Mutations in a minibinder against an Hpt domain-containing protein

The target was an Hpt domain-containing protein from Pseudoxanthomonas, or possibly one domain of it: MKMGREQTPPYPVLAALLGGDGRKMRSILRVFHLSVSKDIEAIEQAAARGQWFVVLRLAHRISIGCRQIGEERMAEELISDVVSAIECARTGAGSFARQFRGARHGLIQVLNLAEAYAAADELDSVA

The starting minibinder had the sequence: MSIEEFEKLAEKYKDDPQLYFLLKLAKEILINLEKSDGKNSPSAIRKFYEIFDIIIEEAREID

Folding the sequences together gives this model.
């Protein structure tokens, strides 16, 4: 629909690091997607068992990955939201799952963008 | 650290998705830095060492 404006290059931080090599960027984003997807599942499982230090460690791991691909805002928000969700669960003010829902949604959006980018021009990936 | 060493570490830690991601990223940054002959990439050099420090710390926690 709106196509008259310049688009910001996807992942400008990562592109600068990799010299704009789209094949390398797609490969890195694919591994990022796998890593974060597994850690989201692990967070939910650890939270169901009340393993709050494990939850925080996993959130920190995801935030590190997010920063590497340029998702600084998500990295900061994730830690803040997870700390708040743990507090709610530990004090009985609410459930971790409910309080984590916003951060989880944000992470899924980051993953959807990464997957969409990795899928572009990848019909015959060679690497 | 060399590209070969990053490849060996990535194989060693292939079952740790985050460490594998960081090792693969560090390797690709290093390849790109060597290809550019280090020219005018202070932020890339800084990022590489930042990632390398994280890798070392995460690997120590596994051992």

All structures and effects described here were predicted by computation, and none was tested in the laboratory.

The first mutant combined F21E and E61W and was predicted to bind far more weakly than the starting design, which served as the reference. Phe21, in the binder's second helix, had lain against target Ile28, Val31, Phe32, Gly65 and Gln68, while Glu61, in the third, had paired with target Arg57. The mutant could not be placed reliably. Burying a carboxylate in a largely nonpolar site was a likely cause, although losing the salt bridge may have contributed.

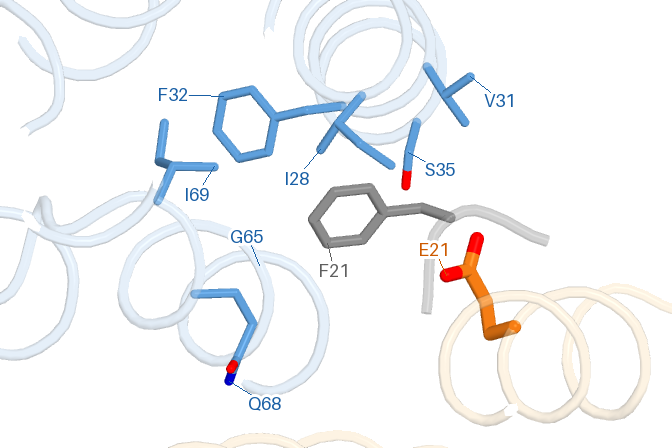
F21E is overlaid on the reference pose near target Ile28, Val31 and Phe32, with the old side chain gray, the new one orange and target residues blue. Throughout, dashed lines are the polar contacts of just the one model drawn; the description keeps to bonds found in a majority of the models.

K24Q with E28A, both in the second helix, was predicted to be neutral and was not kept. Binder position 24 only grazed the target with either side chain. Ala28 still touched target Ile28 but gave up the salt bridge from Glu28 to target Lys24. That bridge seemed dispensable, though a new one between binder Glu58 and target Arg61 may have compensated.

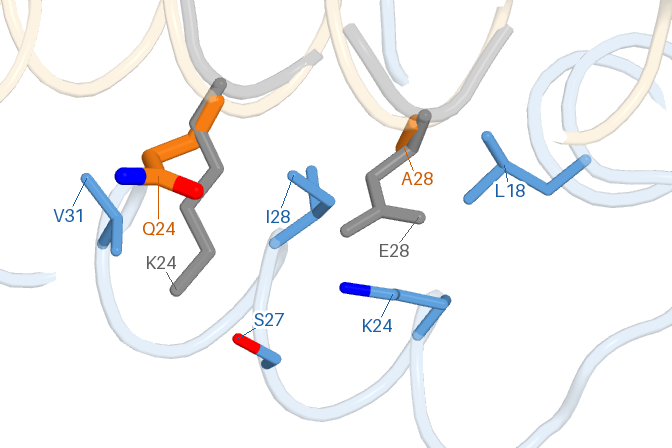
E28A and K24Q are shown with target Lys24, Ile28 and Val31.

Pairing F21Y with E28I was predicted to weaken binding greatly. No dependable model of the complex emerged, so the new contacts were unknown. Since the binder had just tolerated losing Glu28, suspicion fell on its Tyr21, whose hydroxyl may have found neither room nor a partner near target Phe32 and Gly65.

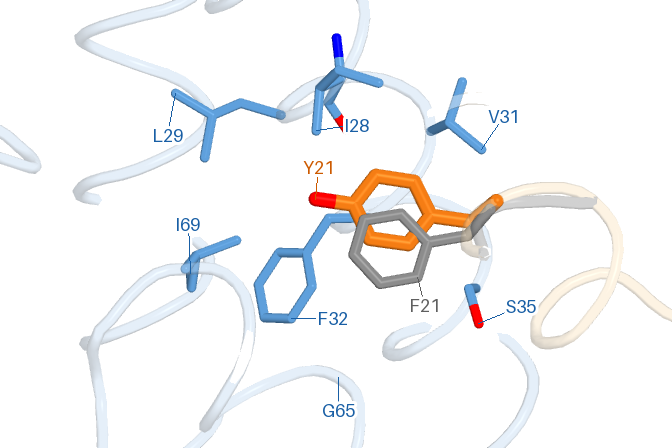
F21Y is overlaid on the reference pose beside target Val31, Phe32 and Gly65.

The mutant carrying F21A and E28K was expected to be a much weaker binder. Its position on the target was uncertain. Alanine removed the ring that had covered target Ile28, Val31 and Phe32, and lysine put a positive charge where the binder had faced target Lys24, so either mutation could have been costly.

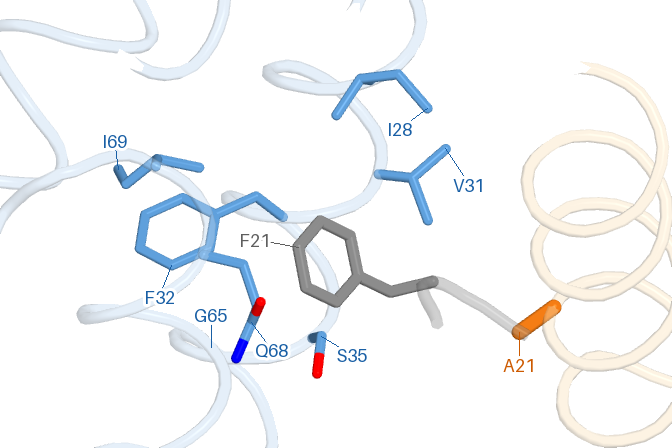
F21A is superimposed on the reference pose among target Ile28, Val31 and Phe32.

Q18E and E28G together were predicted to be strongly deleterious. Gln18, early in the binder's second helix, had hydrogen bonded to both the side chain and backbone of target Arg61. With no reliable complex to inspect, the causes could only be inferred: glutamate lacks the amide's hydrogen bond donor and may have been repelled by nearby target Asp39, while glycine tends to destabilize helices.

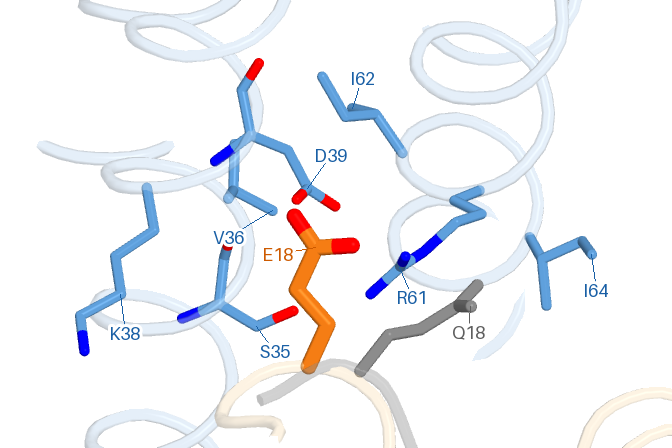
Q18E is overlaid on the reference pose near target Ser35, Asp39 and Arg61.

For F21S with I29L, the prediction was a large loss of binding strength. The binder found no well-defined placement. Its Ile29 had rested against target Leu17, and leucine preserved that nonpolar character, so the small, polar serine in place of the Phe21 ring was the likelier cause.

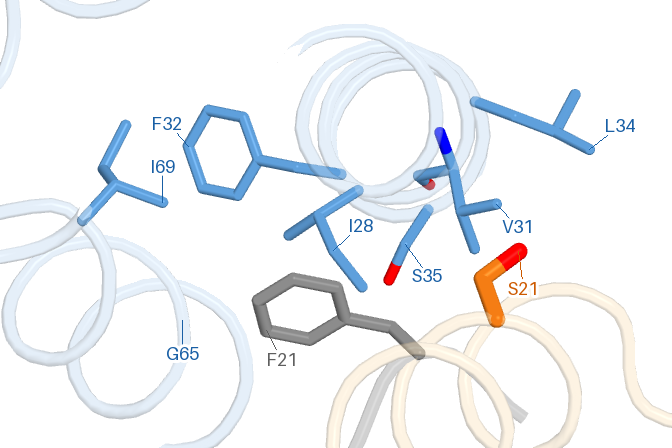
F21S is superimposed on the reference pose with target Ile28, Val31 and Phe32.

F21Q combined with I31L was predicted to be very harmful. Binder Ile31 had only brushed target Lys24, whereas Phe21 had been central to the interface. Although the mutant's contacts could not be established, the result again suggested that a polar side chain suited the patch around target Phe32 poorly.

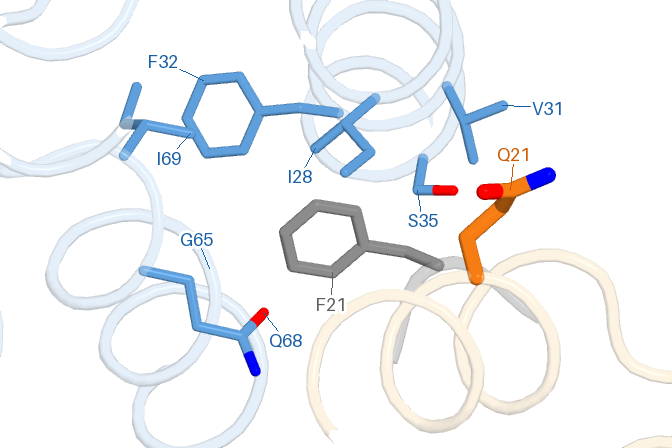
F21Q is shown with target Ile28, Val31, Phe32 and Gln68.

Introducing Q18F and Y49D was predicted to strengthen binding greatly. Binder Phe18 gave up the hydrogen bonds to target Arg61 but still lay along that residue, kept the backbone hydrogen bond to target Ser35 and newly reached target Ile64. An aromatic face can cover both an arginine and an aliphatic neighbour, which plausibly explained the gain. Position 49, in the binder's third helix, had no lasting target contact before or after, but the mutations were not tested separately. Both were carried forward in the new reference.

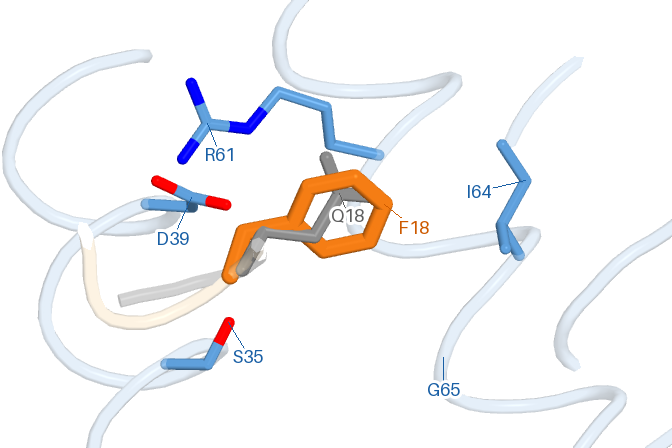
Q18F is shown with target Ser35, Arg61 and Ile64.

Against this reference, F18E with F21L was expected to give a far weaker binder. No trustworthy complex was obtained. The binder had lost both the ring lying on target Arg61 and Ile64 and the ring beside target Phe32, so the effect of leucine alone could not be judged.

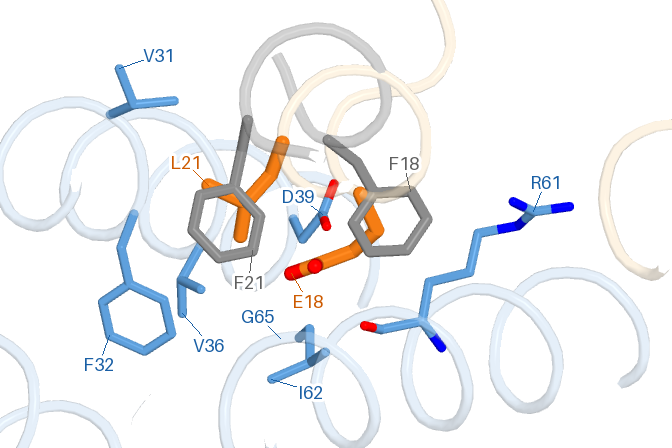
F21L and F18E are shown with target Val31, Phe32, Asp39 and Arg61.

F18L and K47L were jointly predicted to be highly deleterious. Binder Leu18 retained the partners of Phe18, while Leu47, in the third helix, stayed against target Leu17 but lost the lysine's hydrogen bond to target Gln68. Binder Phe21 also parted from target Gly65, although Leu22 moved against target Ile64. Either the missing hydrogen bond or the lack of a flat ring at position 18 could have been responsible.

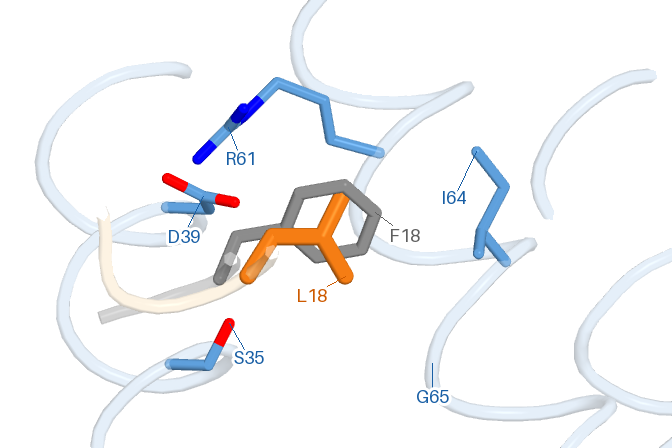
F18L is shown beside target Ser35, Arg61 and Ile64.

The combination of L22H and I51M was predicted to weaken binding sharply. Binder His22 pressed against target Ile64 and Gln68, which Leu22 had only skimmed in the reference, whereas Met51 largely lost the contact of Ile51 with target Gln68. Binder Phe21 again left target Gly65, suggesting that the changes had disturbed the seating of the neighbouring ring.

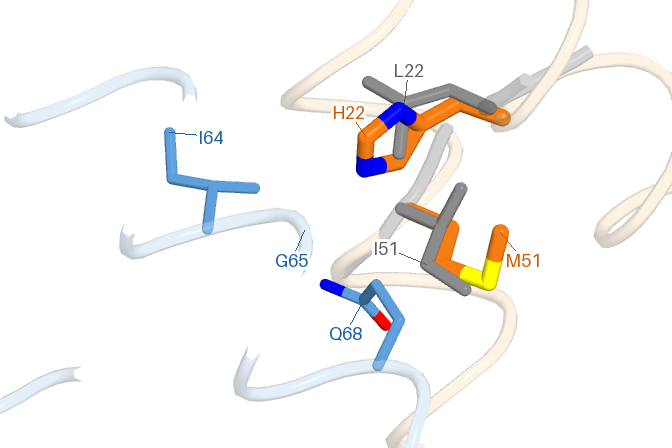
L22H and I51M are shown with target Ile64, Gly65 and Gln68.

F18Y with N32Y was predicted to be harmless, but offered no gain and was not adopted. Binder Tyr18 still covered target Arg61 and Ile64, without the backbone hydrogen bond to Ser35, consistent with either aromatic ring serving here. Further along the helix, Tyr32 lost the hydrogen bond from Asn32 to the backbone of target Leu17, remained against Leu18 and reached Gly19 in the adjoining target loop.

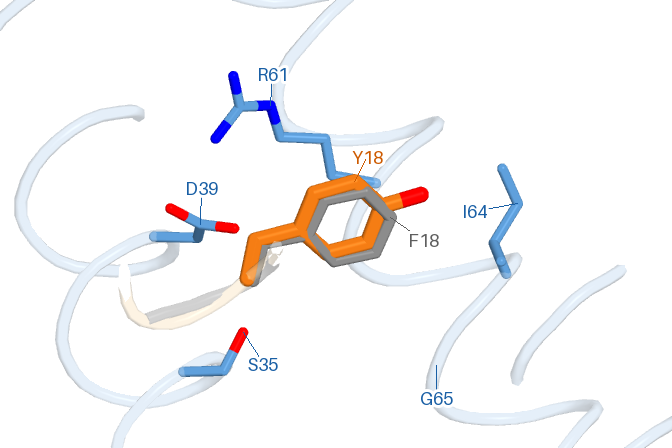
F18Y is shown with target Ser35, Asp39, Arg61 and Ile64.

A much weaker binder was expected from L25Y with A44M. Binder Tyr25 kept the leucine's contacts with target Ile28 and Gln68, added Leu14 and Leu17, and hydrogen bonded to the Gln68 backbone. Binder Met44 met target Leu17 more fully than alanine had, and Phe21 reached target Ile69. These added contacts did not explain the result, though crowding by two larger side chains was possible.

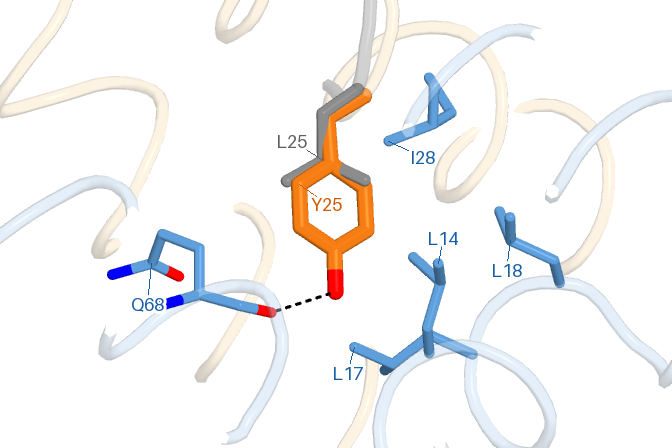
L25Y is shown among target Leu14, Leu17, Ile28 and Gln68.

F18D together with I31D was predicted to be severely harmful. Binder Asp18 formed salt bridges with target Lys38 and Arg61, and Asp31 formed one with target Lys24. However, Asp18 lost target Ile64 and sat near the like charge of target Asp39, while binder Asp16 lost its bridge to Arg61 and Pro17 its contact with target Ser35. The new ion pairs apparently could not replace aromatic packing, perhaps because charged groups must shed water to form them.

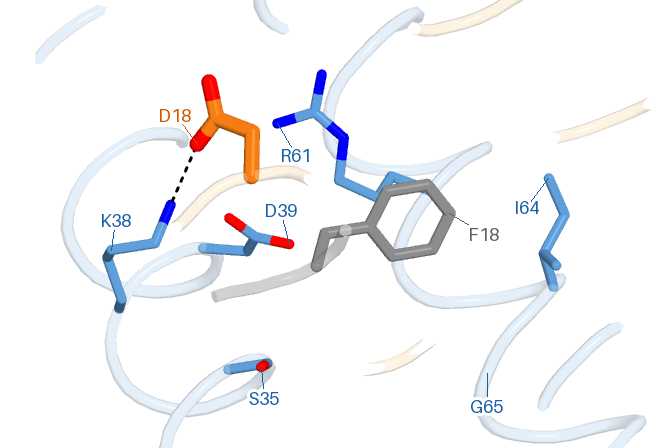
F18D is shown with target Lys38, Asp39, Arg61 and Ile64.

N32H and E58R left predicted binding about the same, and the reference was retained. Binder His32 exchanged the asparagine's hydrogen bond for contacts spanning target Leu17, Leu18 and Gly19. In the third helix, Arg58 lost the glutamate's salt bridge to target Arg57 and approached the positive charge of target Arg61. Either both positions were permissive or their effects cancelled.

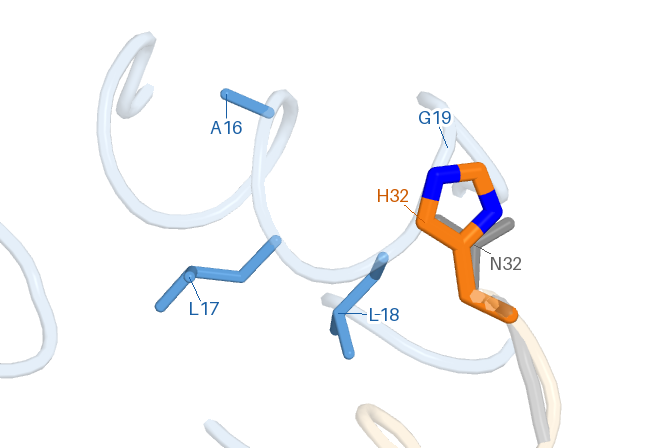
N32H is shown beside target Leu17, Leu18 and Gly19.

The mutant with F21M and E28L was predicted to be neutral and was not carried forward. Binder Met21 held on to target Val31 and Phe32 but not Ile28, Gly65 or Gln68. Binder Leu28 lost the salt bridge to target Lys24, yet lay against both that residue and target Ile28. Flexible, nonpolar methionine seemed able to stand in for the ring, possibly with help from the leucine.

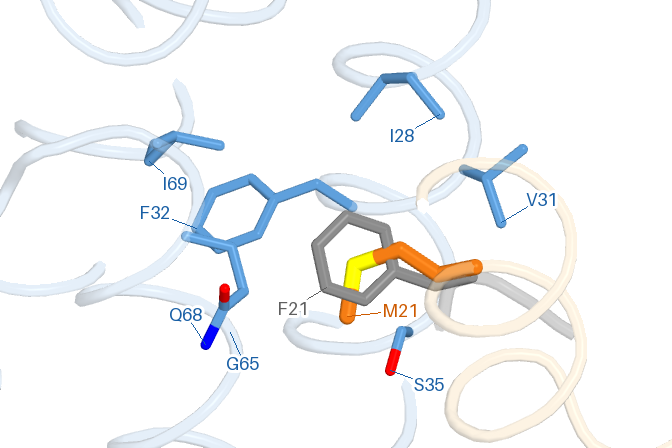
F21M is shown with target Ile28, Val31, Phe32 and Gly65.

P17A with A44V was predicted to be beneficial, and this mutant became the reference. At the start of the binder's second helix, Ala17 kept the proline's contacts with target Leu34 and Ser35 but not Lys38. In the third helix, Val44 settled against target Leu17, which Ala44 had scarcely reached. A modest increase in nonpolar bulk may have filled a gap there, although the contribution of each mutation was unresolved.

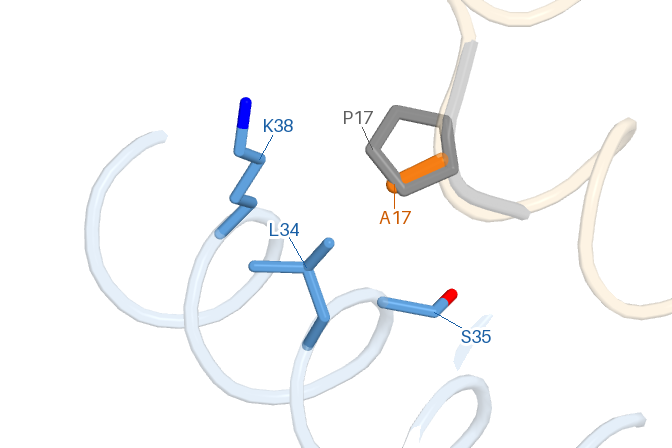
P17A is shown with target Leu34, Ser35 and Lys38.

D16Y and S43E were predicted to make little difference to binding and were not kept. Tyr16, in a binder loop, lost the aspartate's salt bridge to target Arg61 and found no stable partner, and binder position 43 had none with either residue. The bridges from binder Glu58 and Glu61 to target Arg57 also disappeared, suggesting that these ion pairs contributed little.

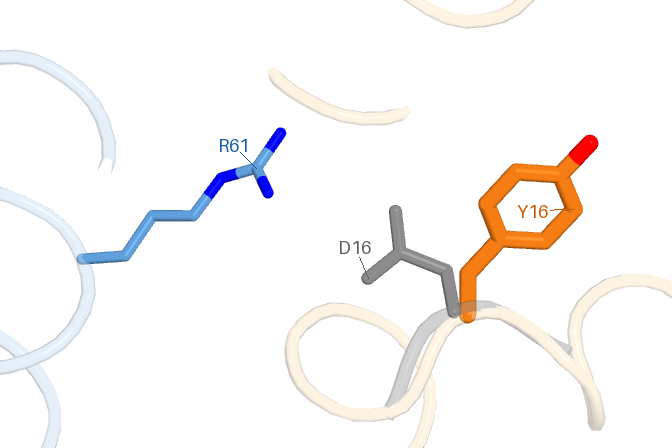
D16Y is shown with target Arg61.

The best design overall carried P17A, Q18F, A44V and Y49D and was expected to be a much stronger binder than the starting design. Its sequence was: MSIEEFEKLAEKYKDDAFLYFLLKLAKEILINLEKSDGKNSPSVIRKFDEIFDIIIEEAREID

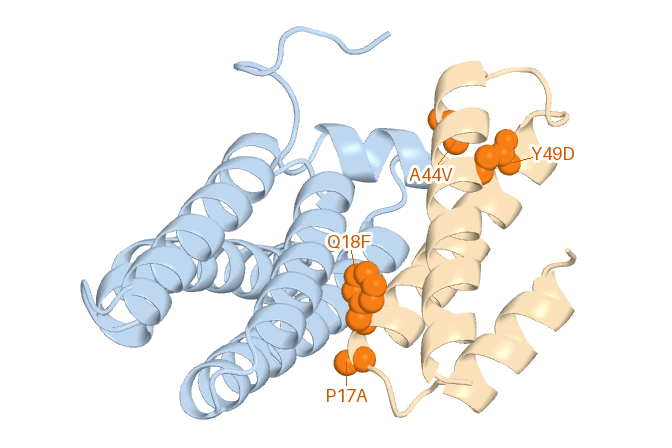
The whole final complex is shown with the target pale blue, the binder pale orange and the side chains that differ from the start as orange spheres.

Taken together, the predictions favored an interface built on two large side chains of the binder's second helix. Position 18 was best served by an aromatic ring, phenylalanine or tyrosine, across target Arg61 and Ile64. Position 21 called for a nonpolar group against target Val31 and Phe32, either phenylalanine or, at least alongside Leu28, methionine. Around them, the favored design placed Leu25 against target Ile28 and Gln68, Ile51 and Ile54 against target Gln68 and Ile64 respectively, and Ile29, Val44 and Lys47 around target Leu17.

The predictions argued against acidic residues or leucine at binder position 18, against small or polar residues, including tyrosine, at position 21, and against the paired changes L22H with I51M and L25Y with A44M. Binder position 32 and the outlying salt bridges appeared more forgiving. Because every mutant carried two mutations, these preferences remained inferences, but well-fitted nonpolar packing generally seemed to matter more to predicted binding than added contacts or charge pairs.